A binder for this site on a gammaproteobacterial chorismate mutase had to suit a largely helical surface on which hydrophobic side chains lie among acidic and basic ones. Covering nonpolar groups is usually favorable, but covering a charge without giving it a partner is costly, so each side chain had to be judged by both shape and polarity.

The target sequence was: MLSPNECRNLQDVREGIDTIDKQIFSLFLQRLEYVYAASQFKPDEASIAAPDRVTAMLDERRRWARKQQANEDFITSLYEHIIYTYIKEQTEFWRKKNNKTA

The starting binder, a 64-residue miniprotein that faced the target with two helices and the loop between them, was: SPEREAERGRAERMLGTAERFQERYRRDARARGGENPELDRSMERQAENWEEQARRRLAELARQ

Folding the sequences together gives this model.
Amino acid sequence: MLSPNECRNLQDVREGIDTIDKQIFSLFLQRLEYVYAASQFKPDEASIAAPDRVTAMLDERRRWARKQQANEDFITSLYEHIIYTYIKEQTEFWRKKNNKTA
Amino acid sequence: SPEREAERGRAERMLGTAERFQERYRRDARARGGENPELDRSMERQAENWEEQARRRLAELARQ
């Protein structure tokens, strides 16, 4: 994989993005496994979202972006979507585990 | 006080996130046509509980 500055054409760039996306995909799956593991410690559906935890995560991700001089709104919006989709996955998993779905 | 302002800021961010999640859940439910209505209701209840917690916190801070 060429570094961004070494790319000579759009194909080089697309190959770099595809290589990075494979790593991101693997990490998304790993993150999901921890989210599923957390479900065993949730006594009810109301506890899954964990608002204090989500707020802390988004605050921390904004701080990470700030330290790297990255676009804070871009980064926090992205993590907000990640968290949103993962809560939905966790809720569905928890419900199956606890026999709540017909 | 700085602590009170920081705490209010966190509660306001919590409320904002809850409102955005409710909007996303409503959009997803409409797009799916009630494909999994029990999951949709669960997600809506979670966002409602989140919003309520944030509003209670802001009300408590307003009385200090």
């Amino acid at each position: 994989m060429l570094s961004p500055n070494e790319c000579r054409n759009l194909q080089d760039v697309r190959e770099g993005i595809d290589t990075i996306d494979k790593q991101i995909f693997s990490l998304f799956l790993q993150r999901l496994e921890y989210v599923y593991a957390a479900s065993q410690f949730k006594p009810d559906e109301a506890s899954i979202a964990a608002p204090d935890r989500v707020t802390a995560m988004l605050d921390e991700r904004r701080r990470w972006a700030r330290k790297q001089q990255a676009n804070e709104d871009f980064i926090t919006s992205l993590y907000e979507h990640i968290i949103y989709t993962y809560i939905k996955e966790q809720t569905e998993f928890w419900r199956k585990k606890n026999n709540k779905t017909a | 006080s700085p602590e009170r302002e920081a705490e209010r800021g966190r509660a306001e961010r919590m409320l904002g996130t809850a409102e955005r999640f409710q909007e996303r859940y409503r959009r997803d439910a409409r797009a799916r046509g009630g494909e999994n209505p029990e999951l949709d209701r669960s997600m809506e209840r979670q966002a409602e509980n989140w919003e309520e917690q944030a509003r209670r916190r802001l009300a408590e801070l307003a009385r200090q």

All structures and changes in binding described here came from computational prediction, and none was observed experimentally. Each variant was built on the best design so far and compared with it, and every substitution refers to the binder.

The first variant, F21H+Q53G, was predicted to impair binding severely. In the binder's first helix, Phe21 had rested against the target's Glu80, Ile83 and Tyr84, while Gln53 in the second helix had only grazed the target's Pro51. The variant could not be placed on the target with confidence, so its contacts are unknown. A more polar ring on a hydrophobic patch and a helix-weakening glycine were both plausible causes, and the starting design was retained.

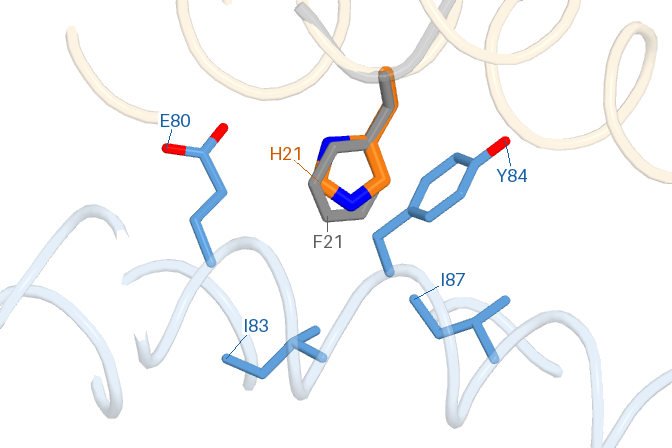
F21H is shown with the target's Glu80, Ile83, Tyr84 and Ile87, with the old side chain in gray, the new one in orange and target residues in blue. Throughout, dashed lines are the polar contacts of just the one model drawn; a bond that most other predictions lack is treated as absent in the text.

F21Y+N36H was predicted to be harmless, but brought no gain and was not kept. The binder's Tyr21 stayed against the target's Glu80 and Tyr84, trading contact with Ile83 for hydrogen bonds to their backbone. In the loop, His36 reached the target's Ala102, whereas Asn36 had only brushed Glu92. Position 21 apparently had room for a hydroxyl on its ring.

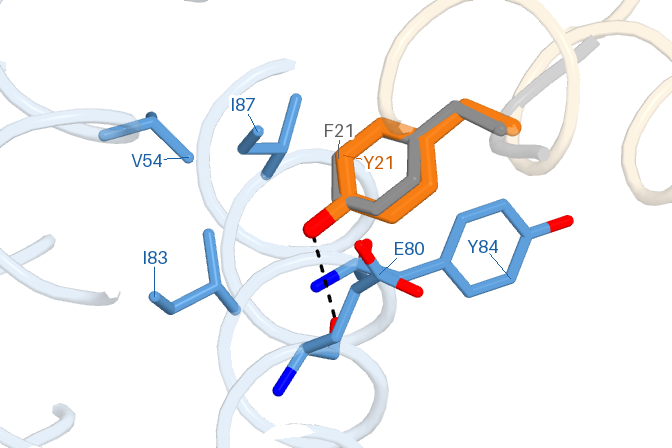
F21Y is shown with the target's Val54, Glu80, Ile83, Tyr84 and Ile87.

Y25H+W50M was predicted to boost binding greatly, and became the best design so far. Tyr25 in the first helix had leaned on the target's Tyr84, and His25 instead made a hydrogen bond to it involving the backbone. In the second helix, Trp50 had covered the target's Ala49, Pro51 and Val54, while Met50 touched only Pro51. Elsewhere, the binder's Phe21 gained the target's Ile87, and its Met43 gained Tyr84. The smaller side chains may have let the helices settle more snugly, though neither substitution could be credited alone.

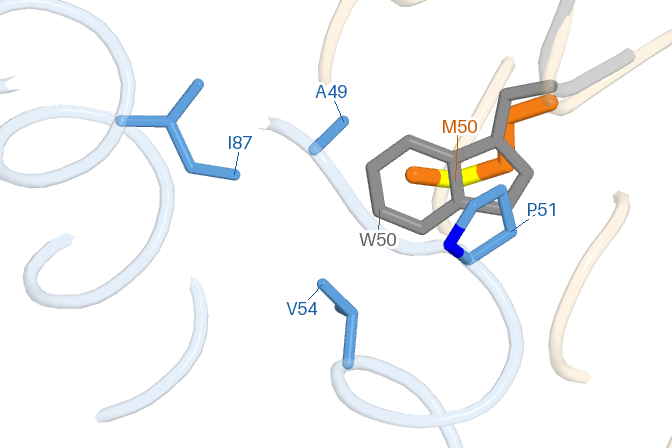
W50M is shown with the target's Ala49, Pro51, Val54 and Ile87.

For D28Y+Q53S, the predicted effect was harmful, and the pair was dropped. The binder's Asp28 had offered a hydrogen bond to the target's Tyr84 and a salt bridge to Lys88. Tyr28 lay against that lysine and hydrogen-bonded to it, but carried no charge. Ser53 lost the contact Gln53 had made with the target's Pro51, and serine also favors helices less than glutamine does. Either change could have been responsible.

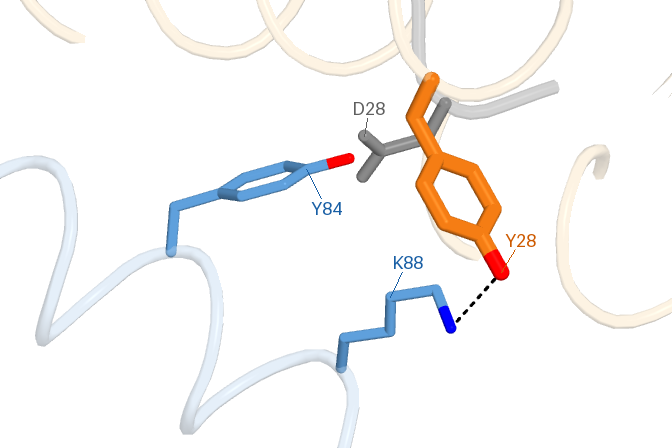
D28Y is shown with the target's Tyr84 and Lys88.

R24I+E38F was predicted to leave binding about the same, and was not adopted. The binder's Ile24 still lay on the target's His81 and Tyr84, without the arginine's salt bridge to Glu80 or hydrogen bond to His81. Phe38, in the second helix, kept the glutamate's contacts with the target's Thr101 and Ala102 but lost its salt bridge to Arg95. These ion pairs may have been worth little, as is common near solvent, or a gain at one position may have masked a loss at the other.

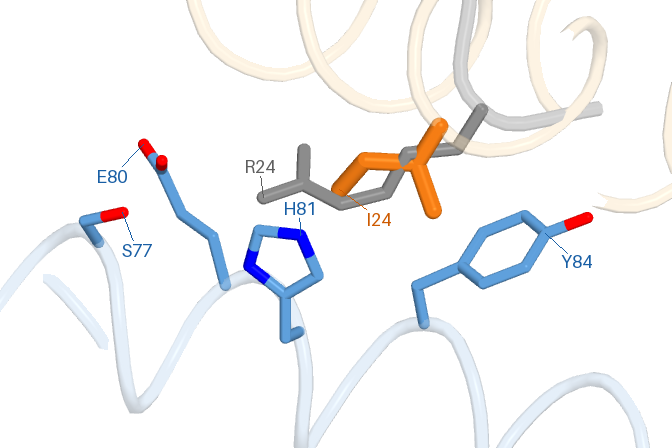
R24I is shown with the target's Ser77, Glu80, His81 and Tyr84.

On its own, L39F was predicted to be harmless. Leu39, in the binder's second helix, sat against the target's Lys88, Thr91 and Glu92, residues whose carbon atoms can support a hydrophobic neighbor despite their polar ends. Phenylalanine kept these contacts and added Ala102, while the binder's Met43 lost the target's Ile87. The extra bulk brought no net benefit, so leucine stayed.

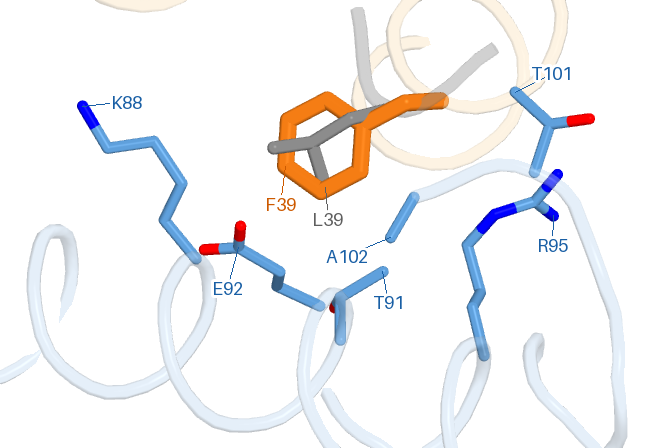
L39F is shown with the target's Lys88, Thr91, Glu92, Arg95, Thr101 and Ala102.

R32K was predicted to neither stabilize nor destabilize the complex, and was left out. Arg32, in the binder's first helix, had placed a positive charge near the target's Lys88, whereas Lys32 made no lasting contact. The repulsion had probably been weak, since long exposed side chains can move apart.

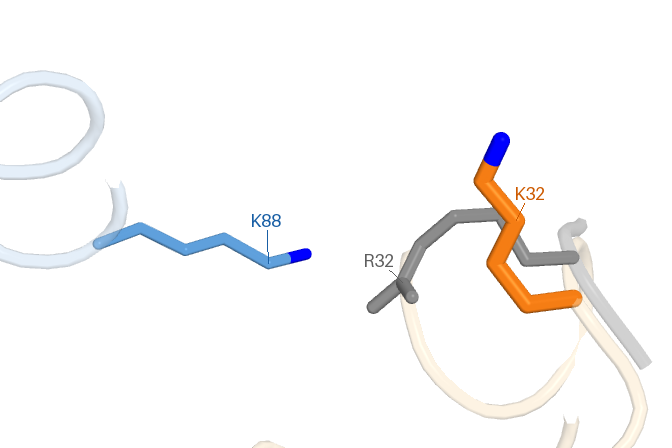
R32K is shown with the target's Lys88.

M43Q+Q46I was predicted to destabilize the complex greatly and was discarded. Met43, in the binder's second helix, had lain across the target's Tyr84, Ile87 and Lys88. Gln43 kept only Lys88 of these and added a hydrogen bond to Thr91. One turn along, Gln46 had hydrogen-bonded to the target's Thr91 and Ala49 backbone, whereas Ile46 could only lean on Ala49 and Ile87. The pair seemed to invert the pattern the surface needed, putting an amide on a hydrophobic patch and a hydrocarbon beside polar partners.

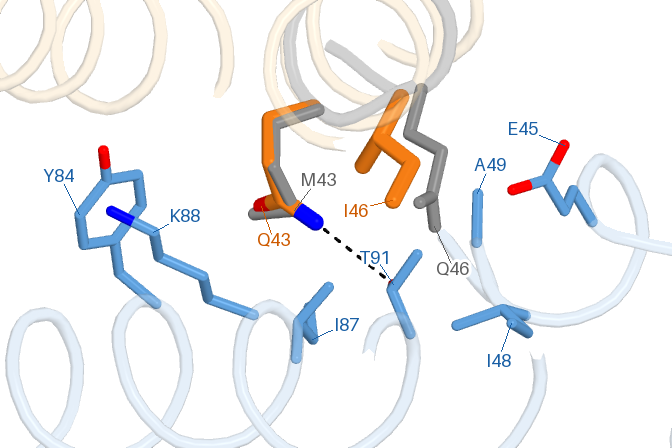
Q46I and M43Q are shown with the target's Glu45, Ala49, Tyr84, Ile87, Lys88 and Thr91.

The single substitution R13N was predicted to diminish binding. Arg13, in the binder's first helix, had formed a salt bridge with the target's Asp59, and the short, neutral asparagine found no steady partner. The binder's Thr17 also slipped off the target's Glu80. This suggested that reach and positive charge mattered here, and arginine was retained.

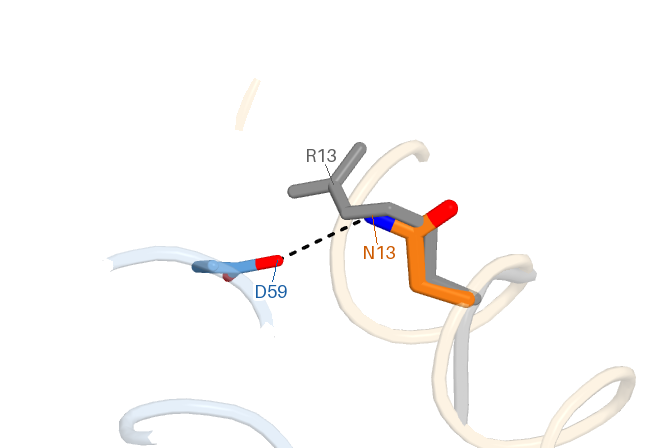
R13N is shown with the target's Asp59.

R24T+R57L was predicted to be harmful and was set aside. The binder's Thr24 touched only the target's Tyr84, giving up the arginine's interactions with Glu80 and His81. In the second helix, Leu57 lost the salt bridge from Arg57 to the target's Asp52 and touched nothing steadily. Since an earlier variant had tolerated losing Arg24, the cost may have come from position 57 or from threonine's small size.

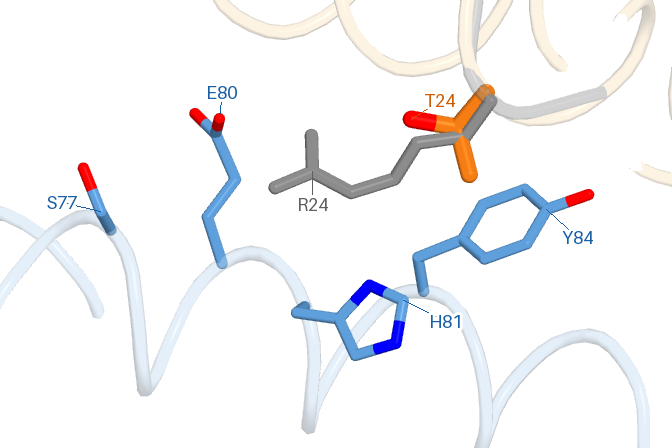
R24T is shown with the target's Ser77, Glu80, His81 and Tyr84.

A47F was predicted to improve binding and was carried forward into a new best design so far. Ala47, in the binder's second helix, had made no steady contact, but phenylalanine reached the target's Tyr84 and Ile87. The ring probably filled unused space over this hydrophobic patch. That evidently outweighed the contacts that were lost, from the binder's Phe21 to Ile87, Met43 to Tyr84 and Asp28 to Lys88.

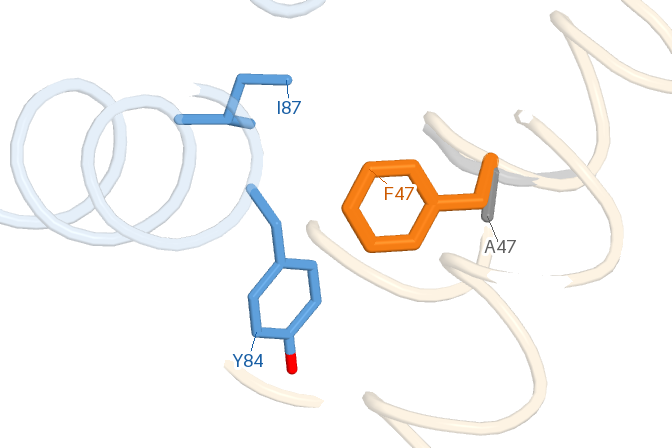
A47F is shown with the target's Tyr84 and Ile87.

With F21T+L39S, binding was predicted to be impaired, and neither substitution was kept. The binder's Phe21 had spanned the target's Val54, Glu80, Ile83 and Tyr84, of which Thr21 reached only the last. Ser39 merely skimmed the area where leucine had pressed on the target's Lys88, Thr91 and Glu92. Small polar side chains likely left too much surface uncovered, although their separate costs were unknown.

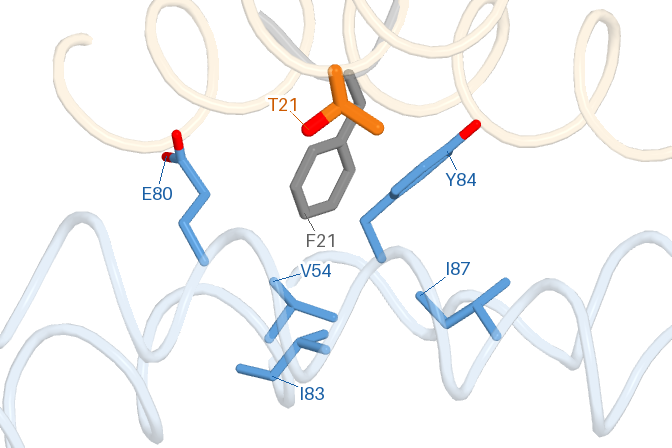
F21T is shown with the target's Val54, Glu80, Ile83, Tyr84 and Ile87.

R24I+N36Q was predicted to stabilize the complex, and it became the best design so far. The binder's Ile24 kept the arginine's contacts with the target's His81 and Tyr84, minus the hydrogen bond to His81. In the loop, Gln36 still touched the target's Ala102 and, being one carbon longer than asparagine, also hydrogen-bonded to Glu92. That bond was an attractive explanation, but R24I had been tried only with a different partner in a different background, so the credit belonged to the pair.

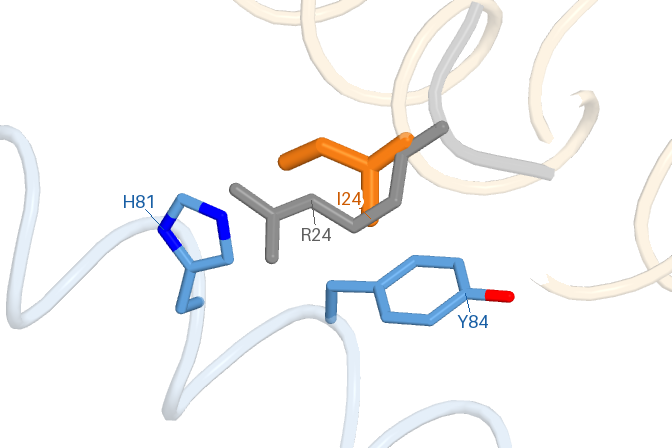
R24I is shown with the target's His81 and Tyr84.

L39Y+Q53F was predicted to diminish binding sharply and was rejected. The binder's Tyr39 stayed on the target's Thr91 and Glu92, but exchanged leucine's packing against Lys88 for a hydrogen bond to its backbone. Phe53 pressed on the target's Pro51 and Asp52, which glutamine had hardly touched, while the binder's Met14 lost Asp52. Burying a hydroxyl or crowding an aspartate might have been costly, but the contacts did not clearly explain so large a drop.

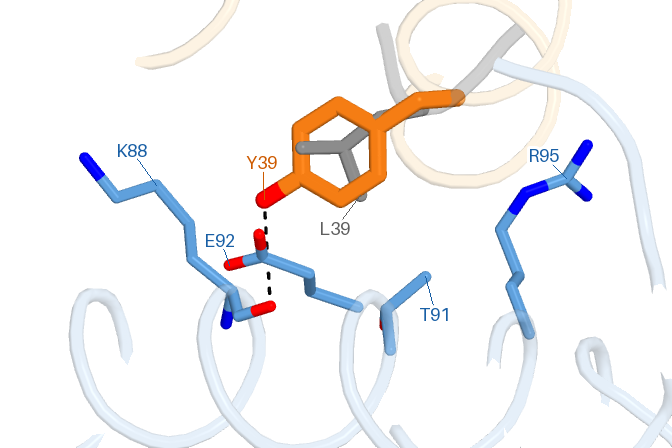
L39Y is shown with the target's Lys88, Thr91, Glu92 and Arg95.

F21Y+I24T was predicted to be harmless, without earning a place in the design. The binder's Tyr21 again hydrogen-bonded to the backbone of the target's Glu80 and kept Tyr84, while losing Val54 and Ile83. Thr24 held Tyr84 but not His81. Added polar contacts may have offset the lost packing, and the result showed that threonine at position 24 was not always a liability.

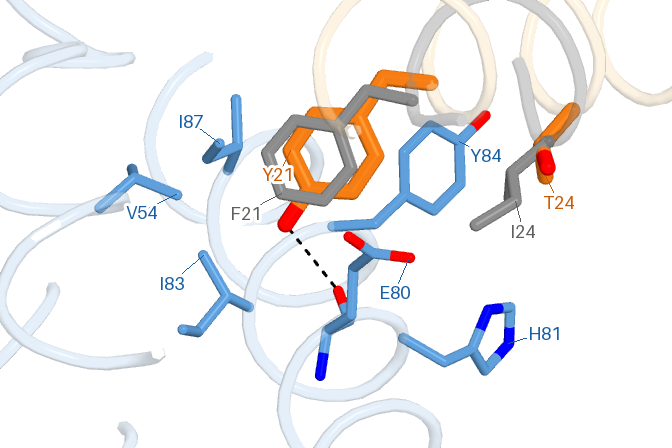
F21Y and I24T are shown with the target's Val54, Glu80, His81, Ile83, Tyr84 and Ile87.

The combination R20Y+L39F was predicted to impair binding and went no further. Arg20, in the binder's first helix, had formed a salt bridge with the target's Glu80 while sitting near its Arg62. Tyr20 only lay against Glu80, and Phe39 touched the same residues as leucine. Because L39F alone had been neutral in an earlier background, suspicion fell on R20Y, perhaps for placing a bulky ring against a carboxylate.

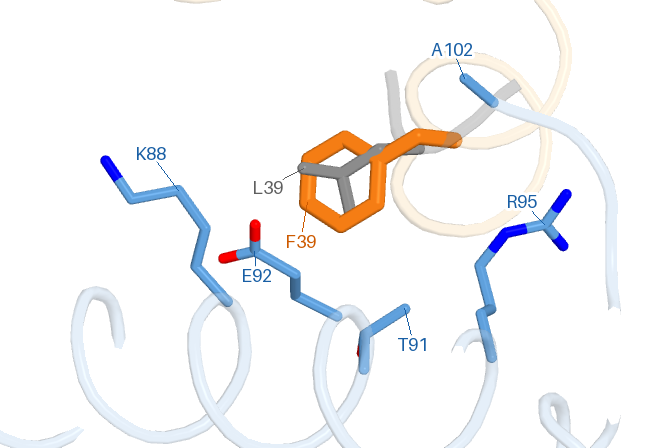
L39F is shown with the target's Lys88, Thr91, Glu92, Arg95 and Ala102.

M43F was predicted to destabilize the complex, so methionine stayed. The binder's Met43 had touched the target's Tyr84, Ile87, Lys88 and Thr91, and phenylalanine retained only the last two. Hydrophobicity alone was apparently insufficient: a flexible chain could probably reach the patch beside the binder's Phe47 where a rigid ring could not.

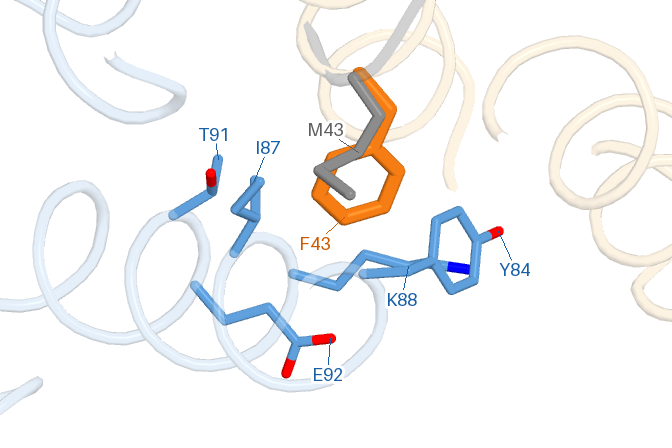
M43F is shown with the target's Tyr84, Ile87, Lys88, Thr91 and Glu92.

R20S+D28E was predicted to have little effect on binding and was not taken up. The binder's Ser20 lost the salt bridge to the target's Glu80, but also removed a positive charge from beside Arg62. Glu28 still touched the target's Tyr84, without aspartate's hydrogen bond to it or salt bridge to Lys88. The binder's Arg32 picked up contacts with both, possibly compensating. Neither salt bridge therefore looked indispensable.

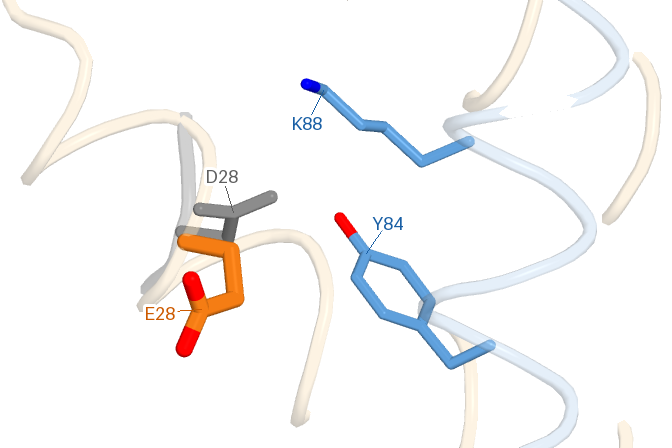
D28E is shown with the target's Tyr84 and Lys88.

R13K+S42R was predicted to be very harmful and was dropped. The binder's Lys13 preserved the salt bridge to the target's Asp59. In the second helix, Ser42 had hydrogen-bonded to the target's Glu45, and Arg42 formed a salt bridge there while also pressing against Thr91 and Arg95. Nearby, the binder's Gln36 and Glu38 lost contacts with the target's Thr101 and Ala102 tail. A large cation wedged beside Arg95 seemed the likelier cause, though it was not tested alone.

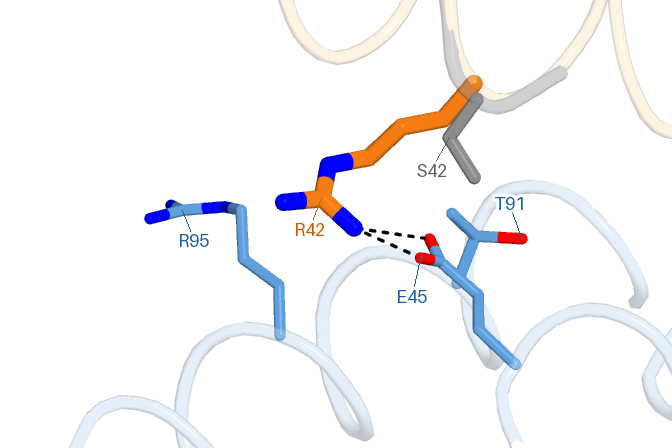
S42R is shown with the target's Glu45, Thr91 and Arg95.

The best design overall carried R24I+Y25H+N36Q+A47F+W50M. It had a confidently modelled interface and was predicted to bind far better than the starting design.

Its sequence was: SPEREAERGRAERMLGTAERFQEIHRRDARARGGEQPELDRSMERQFENMEEQARRRLAELARQ

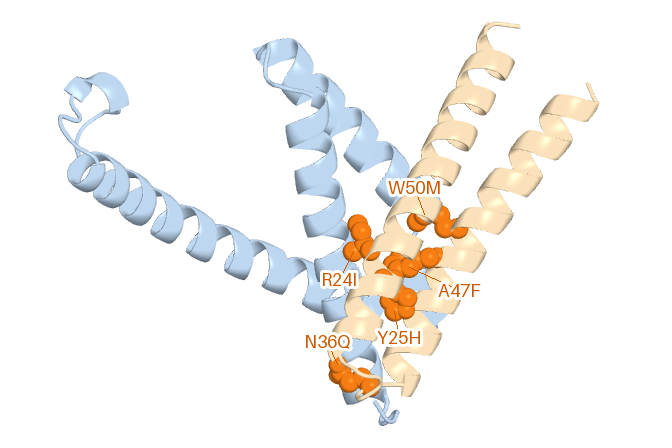
The final complex is shown with the target in pale blue, the binder in pale orange and the side chains that differ from the start as orange spheres.

The predictions favored a binder that covered the target's hydrophobic patch around Ile83, Tyr84 and Ile87 with well-fitted side chains: phenylalanine or tyrosine at binder position 21, flexible methionine at 43 and phenylalanine at 47. Leucine or phenylalanine at 39 suited the surface of the target's Lys88, Thr91 and Glu92. The binder's His25 and Met50 were favored together over larger aromatics, and Ile24 and Gln36 were likewise favored as a pair.

Around this core, the predictions favored a long cation at binder position 13 for the target's Asp59, most clearly arginine. They also supported keeping Gln46 for the target's Thr91 and Ala49 backbone, a small Ser42 beside its Glu45, and Arg57 for its Asp52, though that evidence came from paired substitutions. The choices to avoid were small polar residues at 21 or 39, glutamine or phenylalanine at 43, and probably bulky residues at 20, 28 or 42. Every variant that replaced the binder's Gln53 also fared worse, always alongside another change. Overall, the predictions favored side chains that fitted their space over those that simply added size or another salt bridge.